# Minibinder substitutions against a CheX-like domain

The target is a chemotaxis phosphatase CheX-like domain-containing protein from Bacillales.

Target sequence: MASSTAEKQHSKAITLLLNGTNASMKNIIPLQHNTGKAEMQGNTFSMEYGVLIGITGDVGGKLVLSGHSNTFRAIGKAMFGMPLEDDMLPSFSGELGNMIAGGLSTFISANEVHINITAPTLLQGNTVISGYKLAIKVTTAFEQAGDLSVYLMLD

Starting binder sequence: MVEPFLEEDEDGKLYAVAENDGKEIMKKEVPKDAELLVPYFYNPDNDSVTVFIEIDGKIRQYSN

Co-folded model of the target and the binder:
């Protein structure tokens, strides 16, 4: 059952990506939180502000962080102890994505799954995302900051 | 450690089951043609789990 063995390894990698991203995000963002259930997305999903990071290596896909721009500002304030300057939001948003993906990469390497992450891509405006085989959304409400959604998009 | 699996009872009913360190945290009846497609999401804050299962070429999710 060669297909069954490959399916188990791929599914384990997906599980590690989902749970590792959640753990990394909670470790990085110093706010109380309440995490919702994972929700599989339909053929498309929409967002207005967020960061996309490519994932390659043992498993391929994309990680998207989405939320209101003010949620990102509040997260930045919590992380640095002071408000972001107005023009620093895009740079901070990308760096947040890098930090979360980096923590994810470290988490899954402990389970012998190795990935590379790409430079973050800022997504602004009415964006419709499609072209994945599977997309799973997990939304975490951060106290005083709002909802941050993580999408894991798998090829 | 969280472990999802499929379990068939003596009446032939099929269940999606998740255990954490050997303790059952979810058990939901699923159609008999279900195949366990194993990604899952586990939230340790409240011991909640979502599993993703392929049924007739479609992926469905089940949660406690």
């Amino acid at each position: 059952m060669a297909s069954s063995t490959a399916e188990k390894q791929h599914s384990k990698a997906i599980t590690l990506l989902l749970n590792g991203t959640n753990a990394s995000m909670k470790n990085i963002i110093p706010l109380q939180h309440n995490t919702g259930k994972a929700e599989m997305q339909g053929n498309t999903f929409s967002m207005e502000y967020g960061v996309l990071i490519g994932i390659t290596g043992d498993v391929g896909g994309k990680l998207v962080l989405s939320g209101h721009s003010n949620t990102f500002r509040a997260i930045g304030k919590a992380m640095f102890g002071m408000p972001l300057e107005d023009d620093m939001l895009p740079s901070f948003s990308g760096e947040l994505g890098n930090m979360i993906a980096g923590g994810l990469s470290t988490f899954i390497s402990a389970n012998e799954v190795h990935i590379n992450i790409t430079a973050p891509t800022l997504l602004q405006g009415n964006t419709v995302i499609s072209g994945y085989k599977l997309a799973i959304k997990v939304t975490t409400a951060f106290e005083q900051a709002g909802d941050l959604s993580v999408y894991l998009m798998l090829d | 450690m969280v472990e999802p699996f499929l379990e068939e009872d003596e009446d032939g009913k099929l269940y999606a089951v998740a255990e954490n360190d050997g303790k059952e945290i979810m058990k939901k009846e699923v159609p008999k043609d279900a195949e366990l497609l194993v990604p899952y999401f586990y939230n340790p804050d409240n011991d909640s789990v979502t599993v993703f299962i392929e049924i007739d070429g479609k992926i469905r999710q089940y949660s406690n």

All structures and outcomes here are computed predictions, and none has been confirmed by experiment.

## Strand 6 and the loops around strand 4

Candidate 1 begins from the starting binder, which serves as the template until a candidate outranks it. What does S63R do on binder strand 6, where serine rests against target K37?

Result: Predicted affinity falls. The binder cannot be placed reliably, but a plausible cause is that arginine brings a positive charge next to the target's lysine.

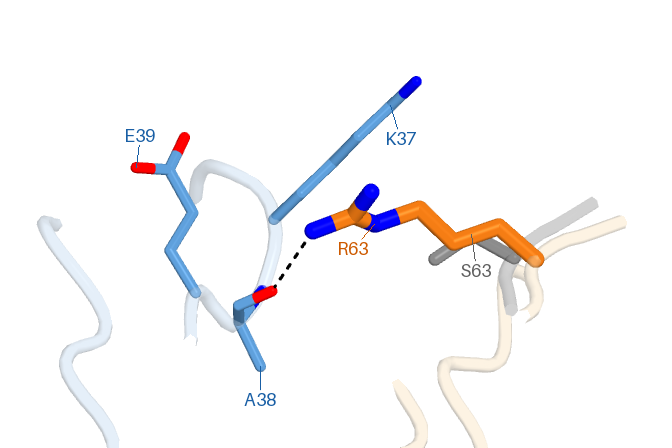
S63R beside target K37, A38 and E39, with the old side chain in gray, the new one in orange and target residues in blue. Here and below, any dashes link polar atoms that lie close in one sampled model; the description keeps to bonds found in a majority of the models.

Candidate 2: Binder loop residue Y40 lies against target T15, and its backbone hydrogen-bonds to target T15 and N19. How does Y40F fare?

Result: It ranks lower than the template, with no dependable model of the complex. Phenylalanine lacks only the hydroxyl, and the tyrosine's contacts do not explain why that group should matter.

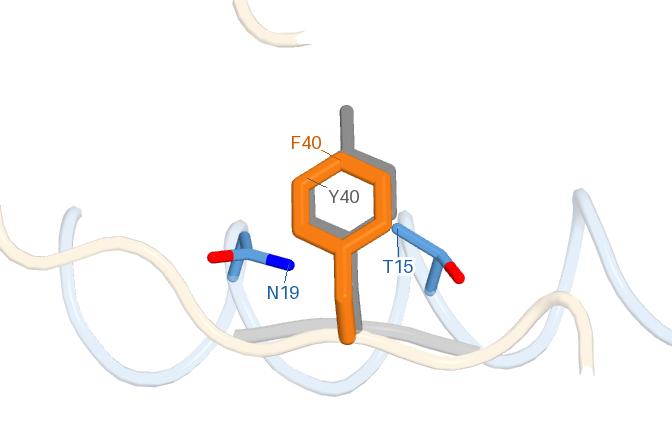
Y40F beside target T15 and N19.

Candidate 3: In the loop after strand 4, binder D45 forms a salt bridge with target K26 and a hydrogen bond with target H33. What follows from D45P?

Result: This is a predicted loss, and the binding geometry is uncertain. Proline offers neither the charge nor the hydrogen-bonding ability of aspartate, and it may also constrain the loop.

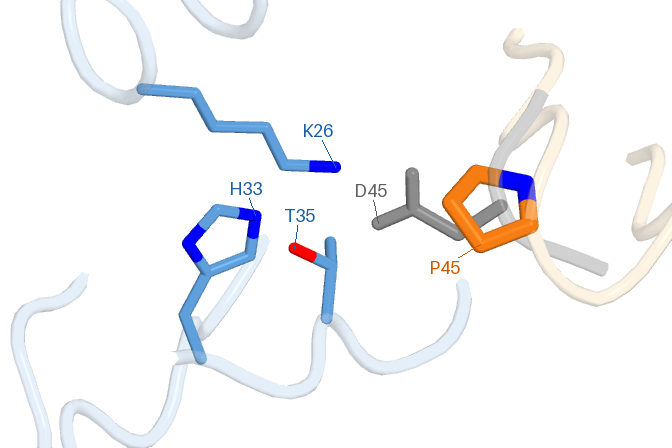
D45P near target K26, H33 and T35.

## Side chains that lie against the target

Candidate 4: On binder strand 5, F52 touches target A38 and I136. How does F52L compare?

Result: The substitution is predicted to be damaging. No trustworthy arrangement emerges, though leucine probably covers this hydrophobic surface less fully than a broad aromatic ring.

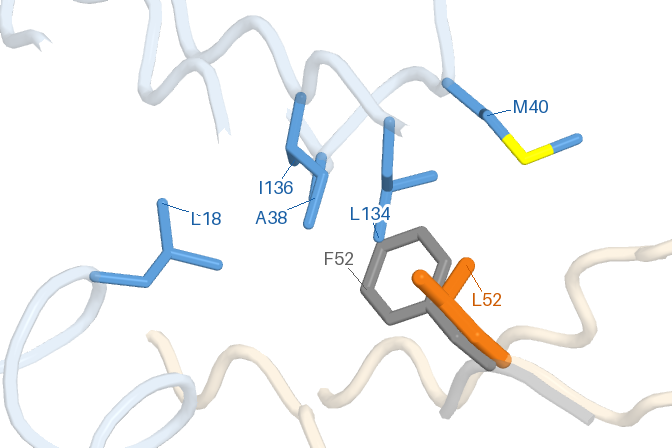
F52L among target L18, A38, M40, L134 and I136.

Candidate 5: What happens when S63T adds a methyl group to the binder serine that meets target K37?

Result: The candidate ranks lower, and its position on the target is unresolved. Threonine keeps the hydroxyl, so its branched shape may be the difficulty.

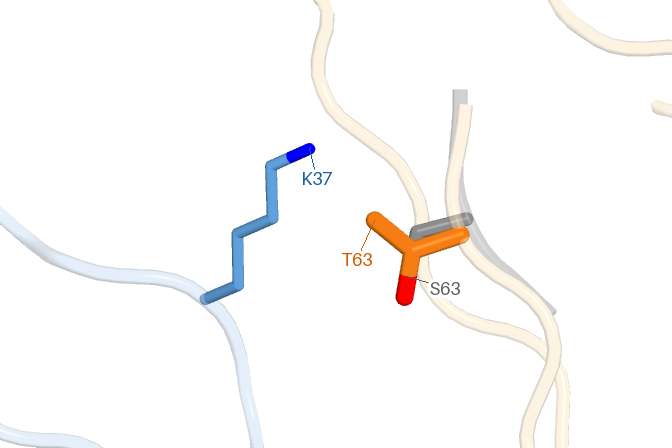
S63T next to target K37.

Candidate 6: Y40I puts a branched aliphatic side chain where binder Y40 leans on target T15 and bonds through its backbone to target T15 and N19. What is the effect?

Result: Predicted affinity falls, leaving no reliable contacts to inspect. Backbone hydrogen bonds do not in principle require tyrosine, so its side chain may help hold the loop in a suitable shape.

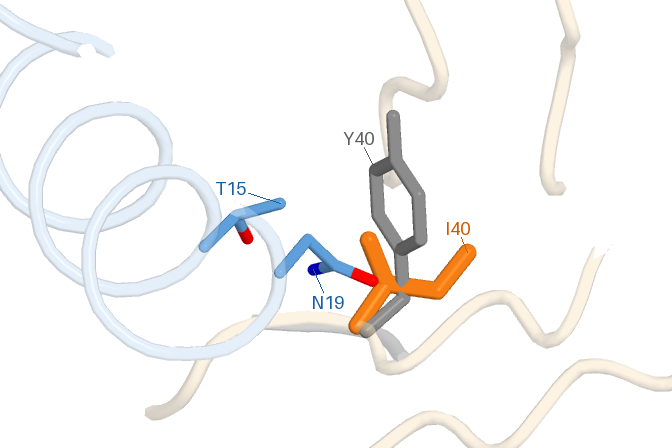
Y40I with target T15 and N19.

## Hydrogen bonds and charged contacts

Candidate 7: Binder Q61, on strand 6, hydrogen-bonds to the backbone of target A38 and M40 and touches target E39. Where does Q61L rank?

Result: It ranks far lower, and the complex is not modelled with confidence. Leucine's side chain cannot form hydrogen bonds, so it would likely cover polar groups of the target's backbone without satisfying them.

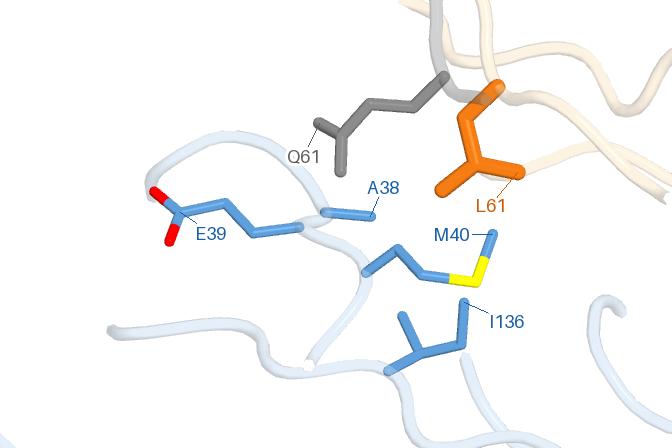
Q61L near target A38, E39, M40 and I136.

Candidate 8: On binder strand 4, N43 makes hydrogen bonds to target K26 and to the backbone of target T35. What comes of N43T?

Result: A predicted loss follows, with the binder's placement in doubt. Threonine is polar but shorter, and may be unable to reach both partners as the amide does.

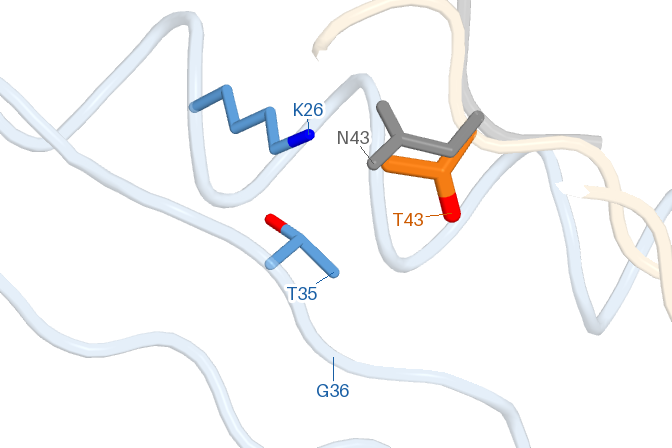
N43T beside target K26, T35 and G36.

Candidate 9: How does the binder respond to D45Y, which puts an aromatic side chain in place of the aspartate paired with target K26 and H33?

Result: Predicted affinity falls sharply, and no credible complex is obtained. Tyrosine and proline both remove the negative charge, which suggests that the salt bridge matters. Tyrosine's bulk may add to the cost.

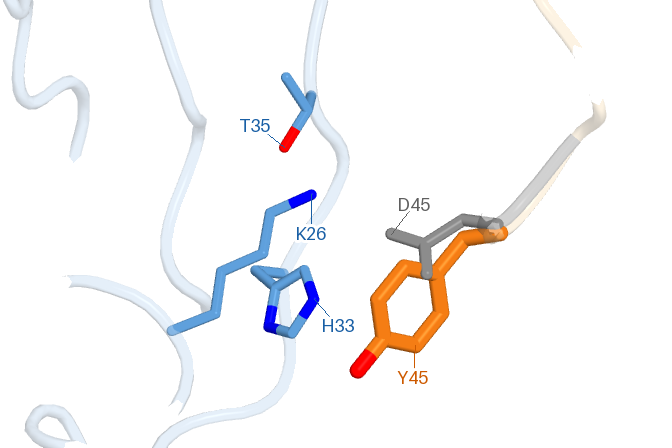
D45Y with target K26, H33 and T35.

Candidate 10: Binder S63 lies against the positively charged target K37. What does S63D bring?

Result: It is predicted to be tolerated, ranking about level with the template, which keeps S63. Aspartate retains the contact with target K37 and adds a salt bridge, while binder P39 gains a contact with target T15. The charge pair may only repay the cost of displacing water from the two groups.

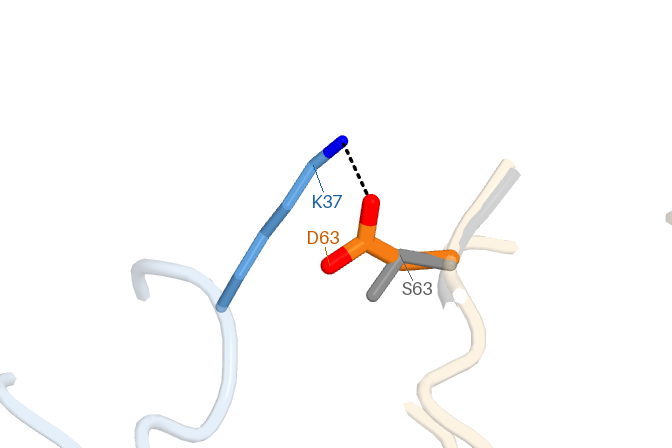
S63D next to target K37.

## The target's helix and the adjoining hydrophobic patch

Candidate 11: Y40W enlarges the ring of the binder residue that touches target T15 and makes backbone hydrogen bonds to target T15 and N19. How does it fare?

Result: It ranks lower and yields no well-defined binding mode. Together with phenylalanine and isoleucine, this suggests that neither an aromatic ring nor hydrophobic bulk is enough to stand in for tyrosine.

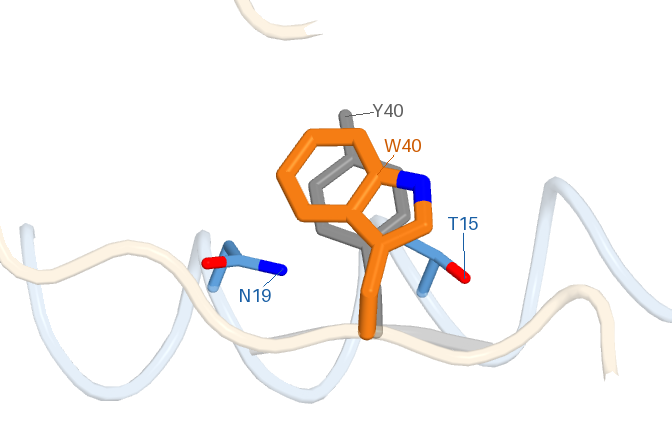
Y40W near target T15 and N19.

Candidate 12: Binder loop residue V38 sits against S11 on the target's helix. What is the effect of V38D?

Result: Predicted affinity rises, and this candidate becomes the template. D38 still touches target S11 and now hydrogen-bonds to it, while its backbone gains a hydrogen bond to target T15. A polar side chain probably suits the serine hydroxyl better than valine does.

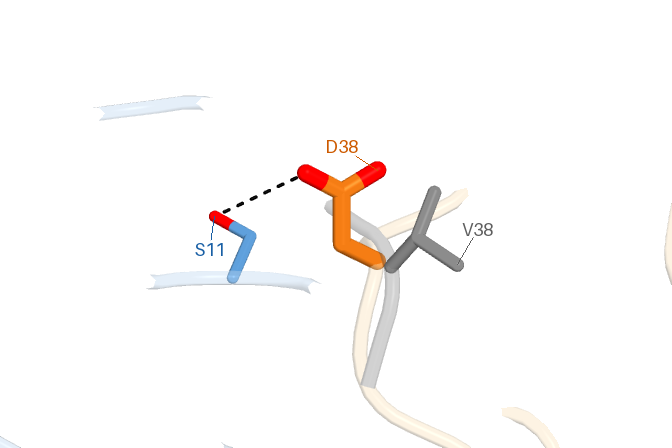
V38D beside target S11.

Candidate 13: F41, on binder strand 4, nestles among target L18, N22, T35, A38 and V138. What happens with F41T?

Result: The predicted loss is large, and the binder has no dependable placement. The ring spans helix, strand and loop residues of the target, and a small threonine would likely leave much of that space empty.

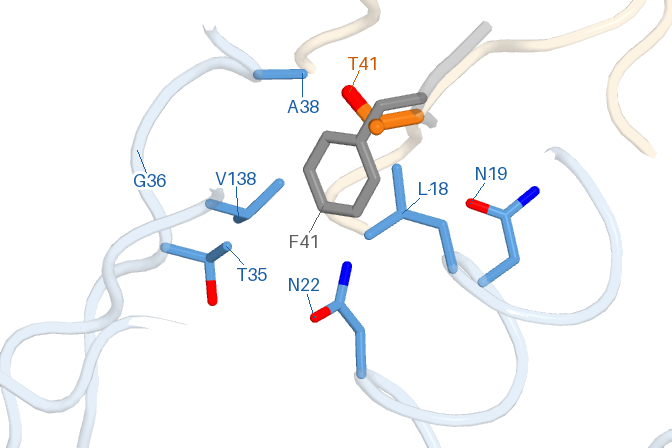
F41T among target L18, N19, N22, T35, A38 and V138.

Candidate 14: In the current template, binder F52 contacts target M40 and I136. Where does F52I rank?

Result: It ranks far lower, with a complex too uncertain to interpret. Like leucine, isoleucine is hydrophobic but lacks the ring's reach, and its branching close to the backbone may fit less well still.

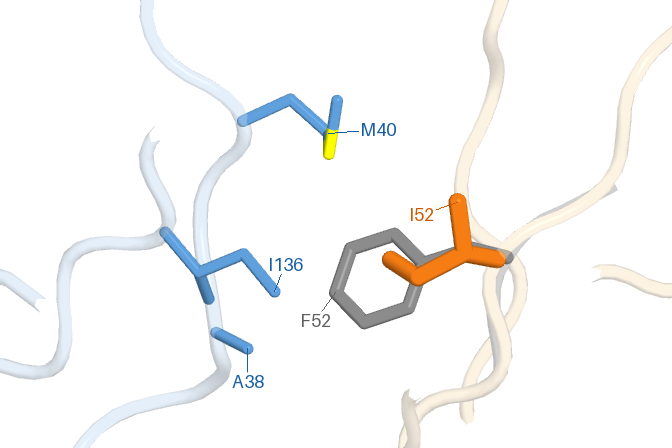
F52I near target A38, M40 and I136.

Candidate 15: Binder loop residue P39 rests on target I14 and I136 in this template. What does P39K do?

Result: It is predicted to be severely damaging. Lysine keeps the contact with target I14 and touches target L134 instead of I136. A long, charged side chain is probably a poor match for these hydrophobic neighbours.

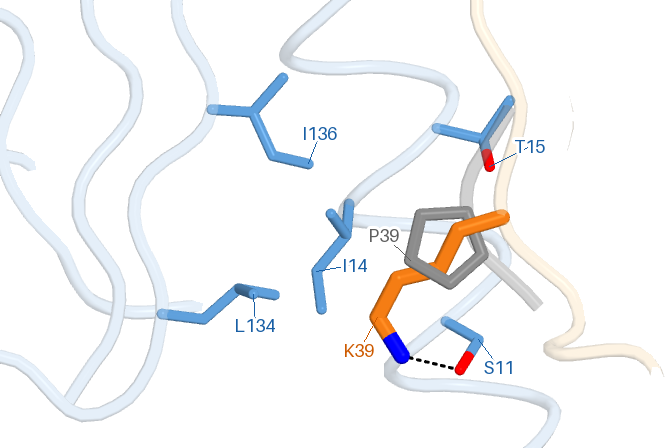
P39K with target S11, I14, T15, L134 and I136.

Candidate 16: What does P39A do to the same binder proline, which lies against target I14 and I136?

Result: Predicted affinity rises steeply, and the template now carries V38D+P39A. Alanine touches target S11 and I14. Elsewhere, the backbone of binder L37 gains a hydrogen bond to target S11, binder F41 reaches target N19, and binder F52 reaches target I14, although binder D38 no longer nestles against S11. A small nonpolar residue without proline's backbone constraint may let the binder settle more closely along the helix.

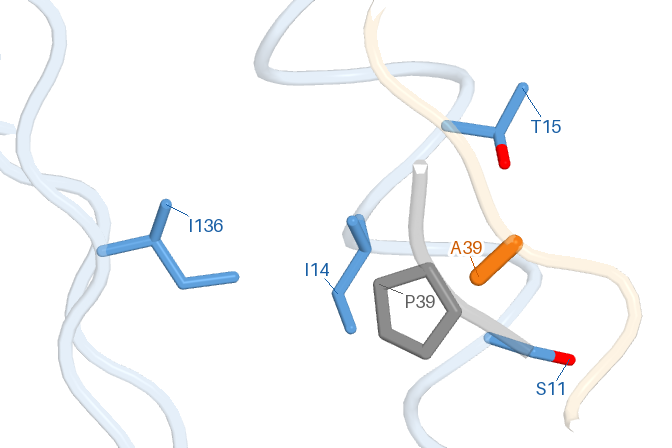
P39A with target S11, I14, T15 and I136.

## Strands 5 and 6

Candidate 17: Binder F52 now touches target I14, M40 and I136. How does F52L fare in this setting?

Result: It is a predicted loss, as it was in the starting binder. Leucine keeps only the contact with target M40, while binder T50 gains a hydrogen bond to the backbone of target A38. That bond apparently cannot make up for the reduced hydrophobic coverage.

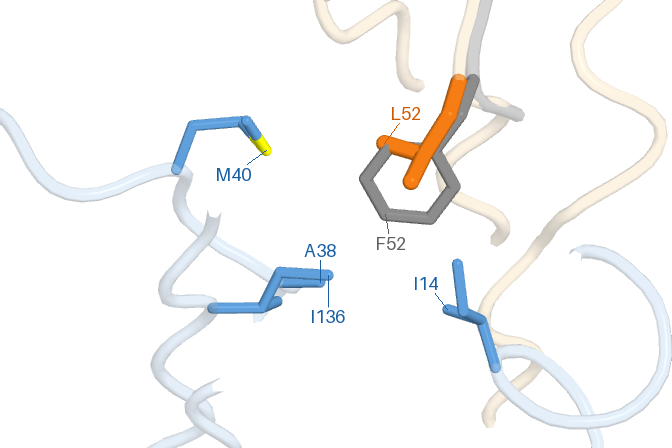
F52L among target I14, A38, M40 and I136.

Candidate 18: On binder strand 5, E54 lies close to target E7, which is also negatively charged. What follows from E54K?

Result: Predicted affinity is essentially unchanged, so the template retains E54. Lysine forms a salt bridge with target E7, and binder T50 gains a hydrogen bond to the backbone of target A38. These contacts do not explain the level outcome, though water may screen the charges in both versions.

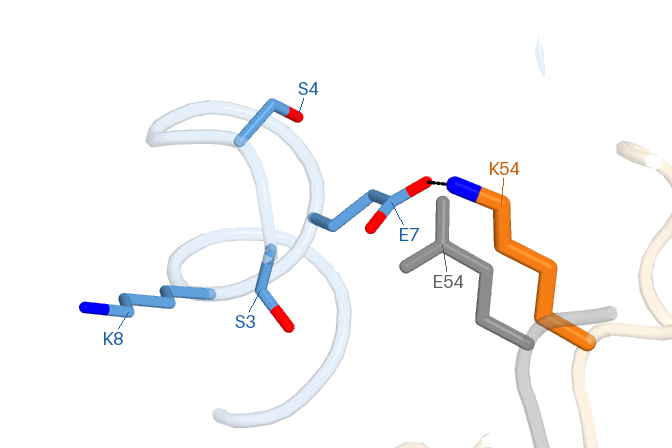
E54K near target S3, S4, E7 and K8.

Candidate 19: Binder Q61 hydrogen-bonds to the backbone of target A38 and M40, and here lies against target E39 and M40. Where does Q61D rank?

Result: It ranks higher and becomes the template. Aspartate still touches target E39 and M40 and keeps the hydrogen bond to the M40 backbone. The bond to the backbone of target A38 now comes from binder T50, while binder L37 loses its bond to target S11. Set beside Q61L, this suggests that the position needs a hydrogen-bonding side chain, and that a shorter one may fit more comfortably.

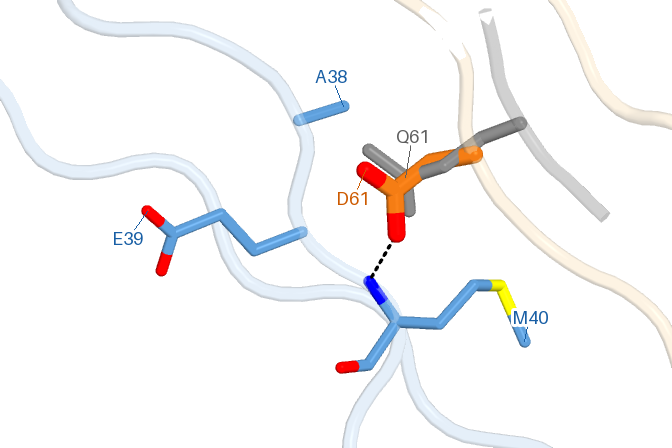
Q61D beside target A38, E39 and M40.

## The whole interface

The best design overall is V38D+P39A+Q61D. It ranks far higher than the starting binder, and its interface is predicted with confidence.

Final binder sequence: MVEPFLEEDEDGKLYAVAENDGKEIMKKEVPKDAELLDAYFYNPDNDSVTVFIEIDGKIRDYSN

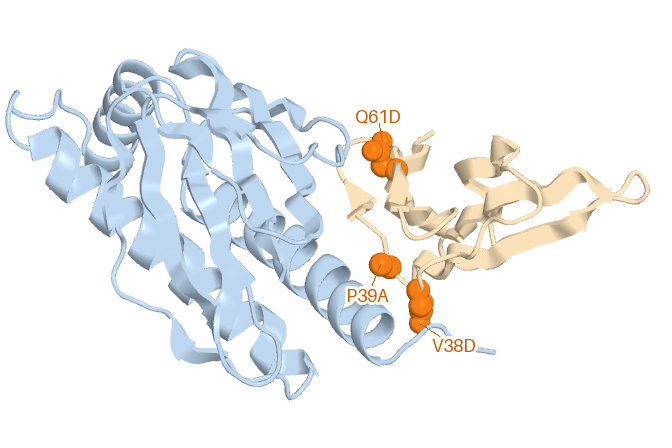
The final complex, with the target in pale blue, the binder in pale orange and the side chains of V38D+P39A+Q61D as orange spheres.

The predictions favor a hydrophobic centre built on binder F41 and F52. F41 fills the space around target L18, A38 and V138, while F52 covers target I14, M40 and I136. Every smaller side chain tried at these positions ranks lower.

Along the target's helix, they favor a small alanine at binder position 39 and tyrosine at 40, with the backbone of binder Y40 and Y42 hydrogen-bonded to the target. Aspartate is preferred to valine at binder position 38, although its contacts with target S11 and T15 do not persist in the final model.

Around this centre, they favor polar side chains of the right length: binder N43 for target K26 and the T35 backbone, binder D45 for target K26 and H33, and binder D61 for the backbone of target M40. Binder position 63 accepts serine or aspartate and position 54 accepts glutamate or lysine, with no clear predicted gain from the added salt bridge at either.

In the binder, the predictions argue against lysine at 39, against phenylalanine, isoleucine or tryptophan at 40, and against arginine or threonine at 63. They also disfavor giving up the rings at 41 and 52, the amide at 43, the negative charge at 45 or the ability to hydrogen-bond at 61.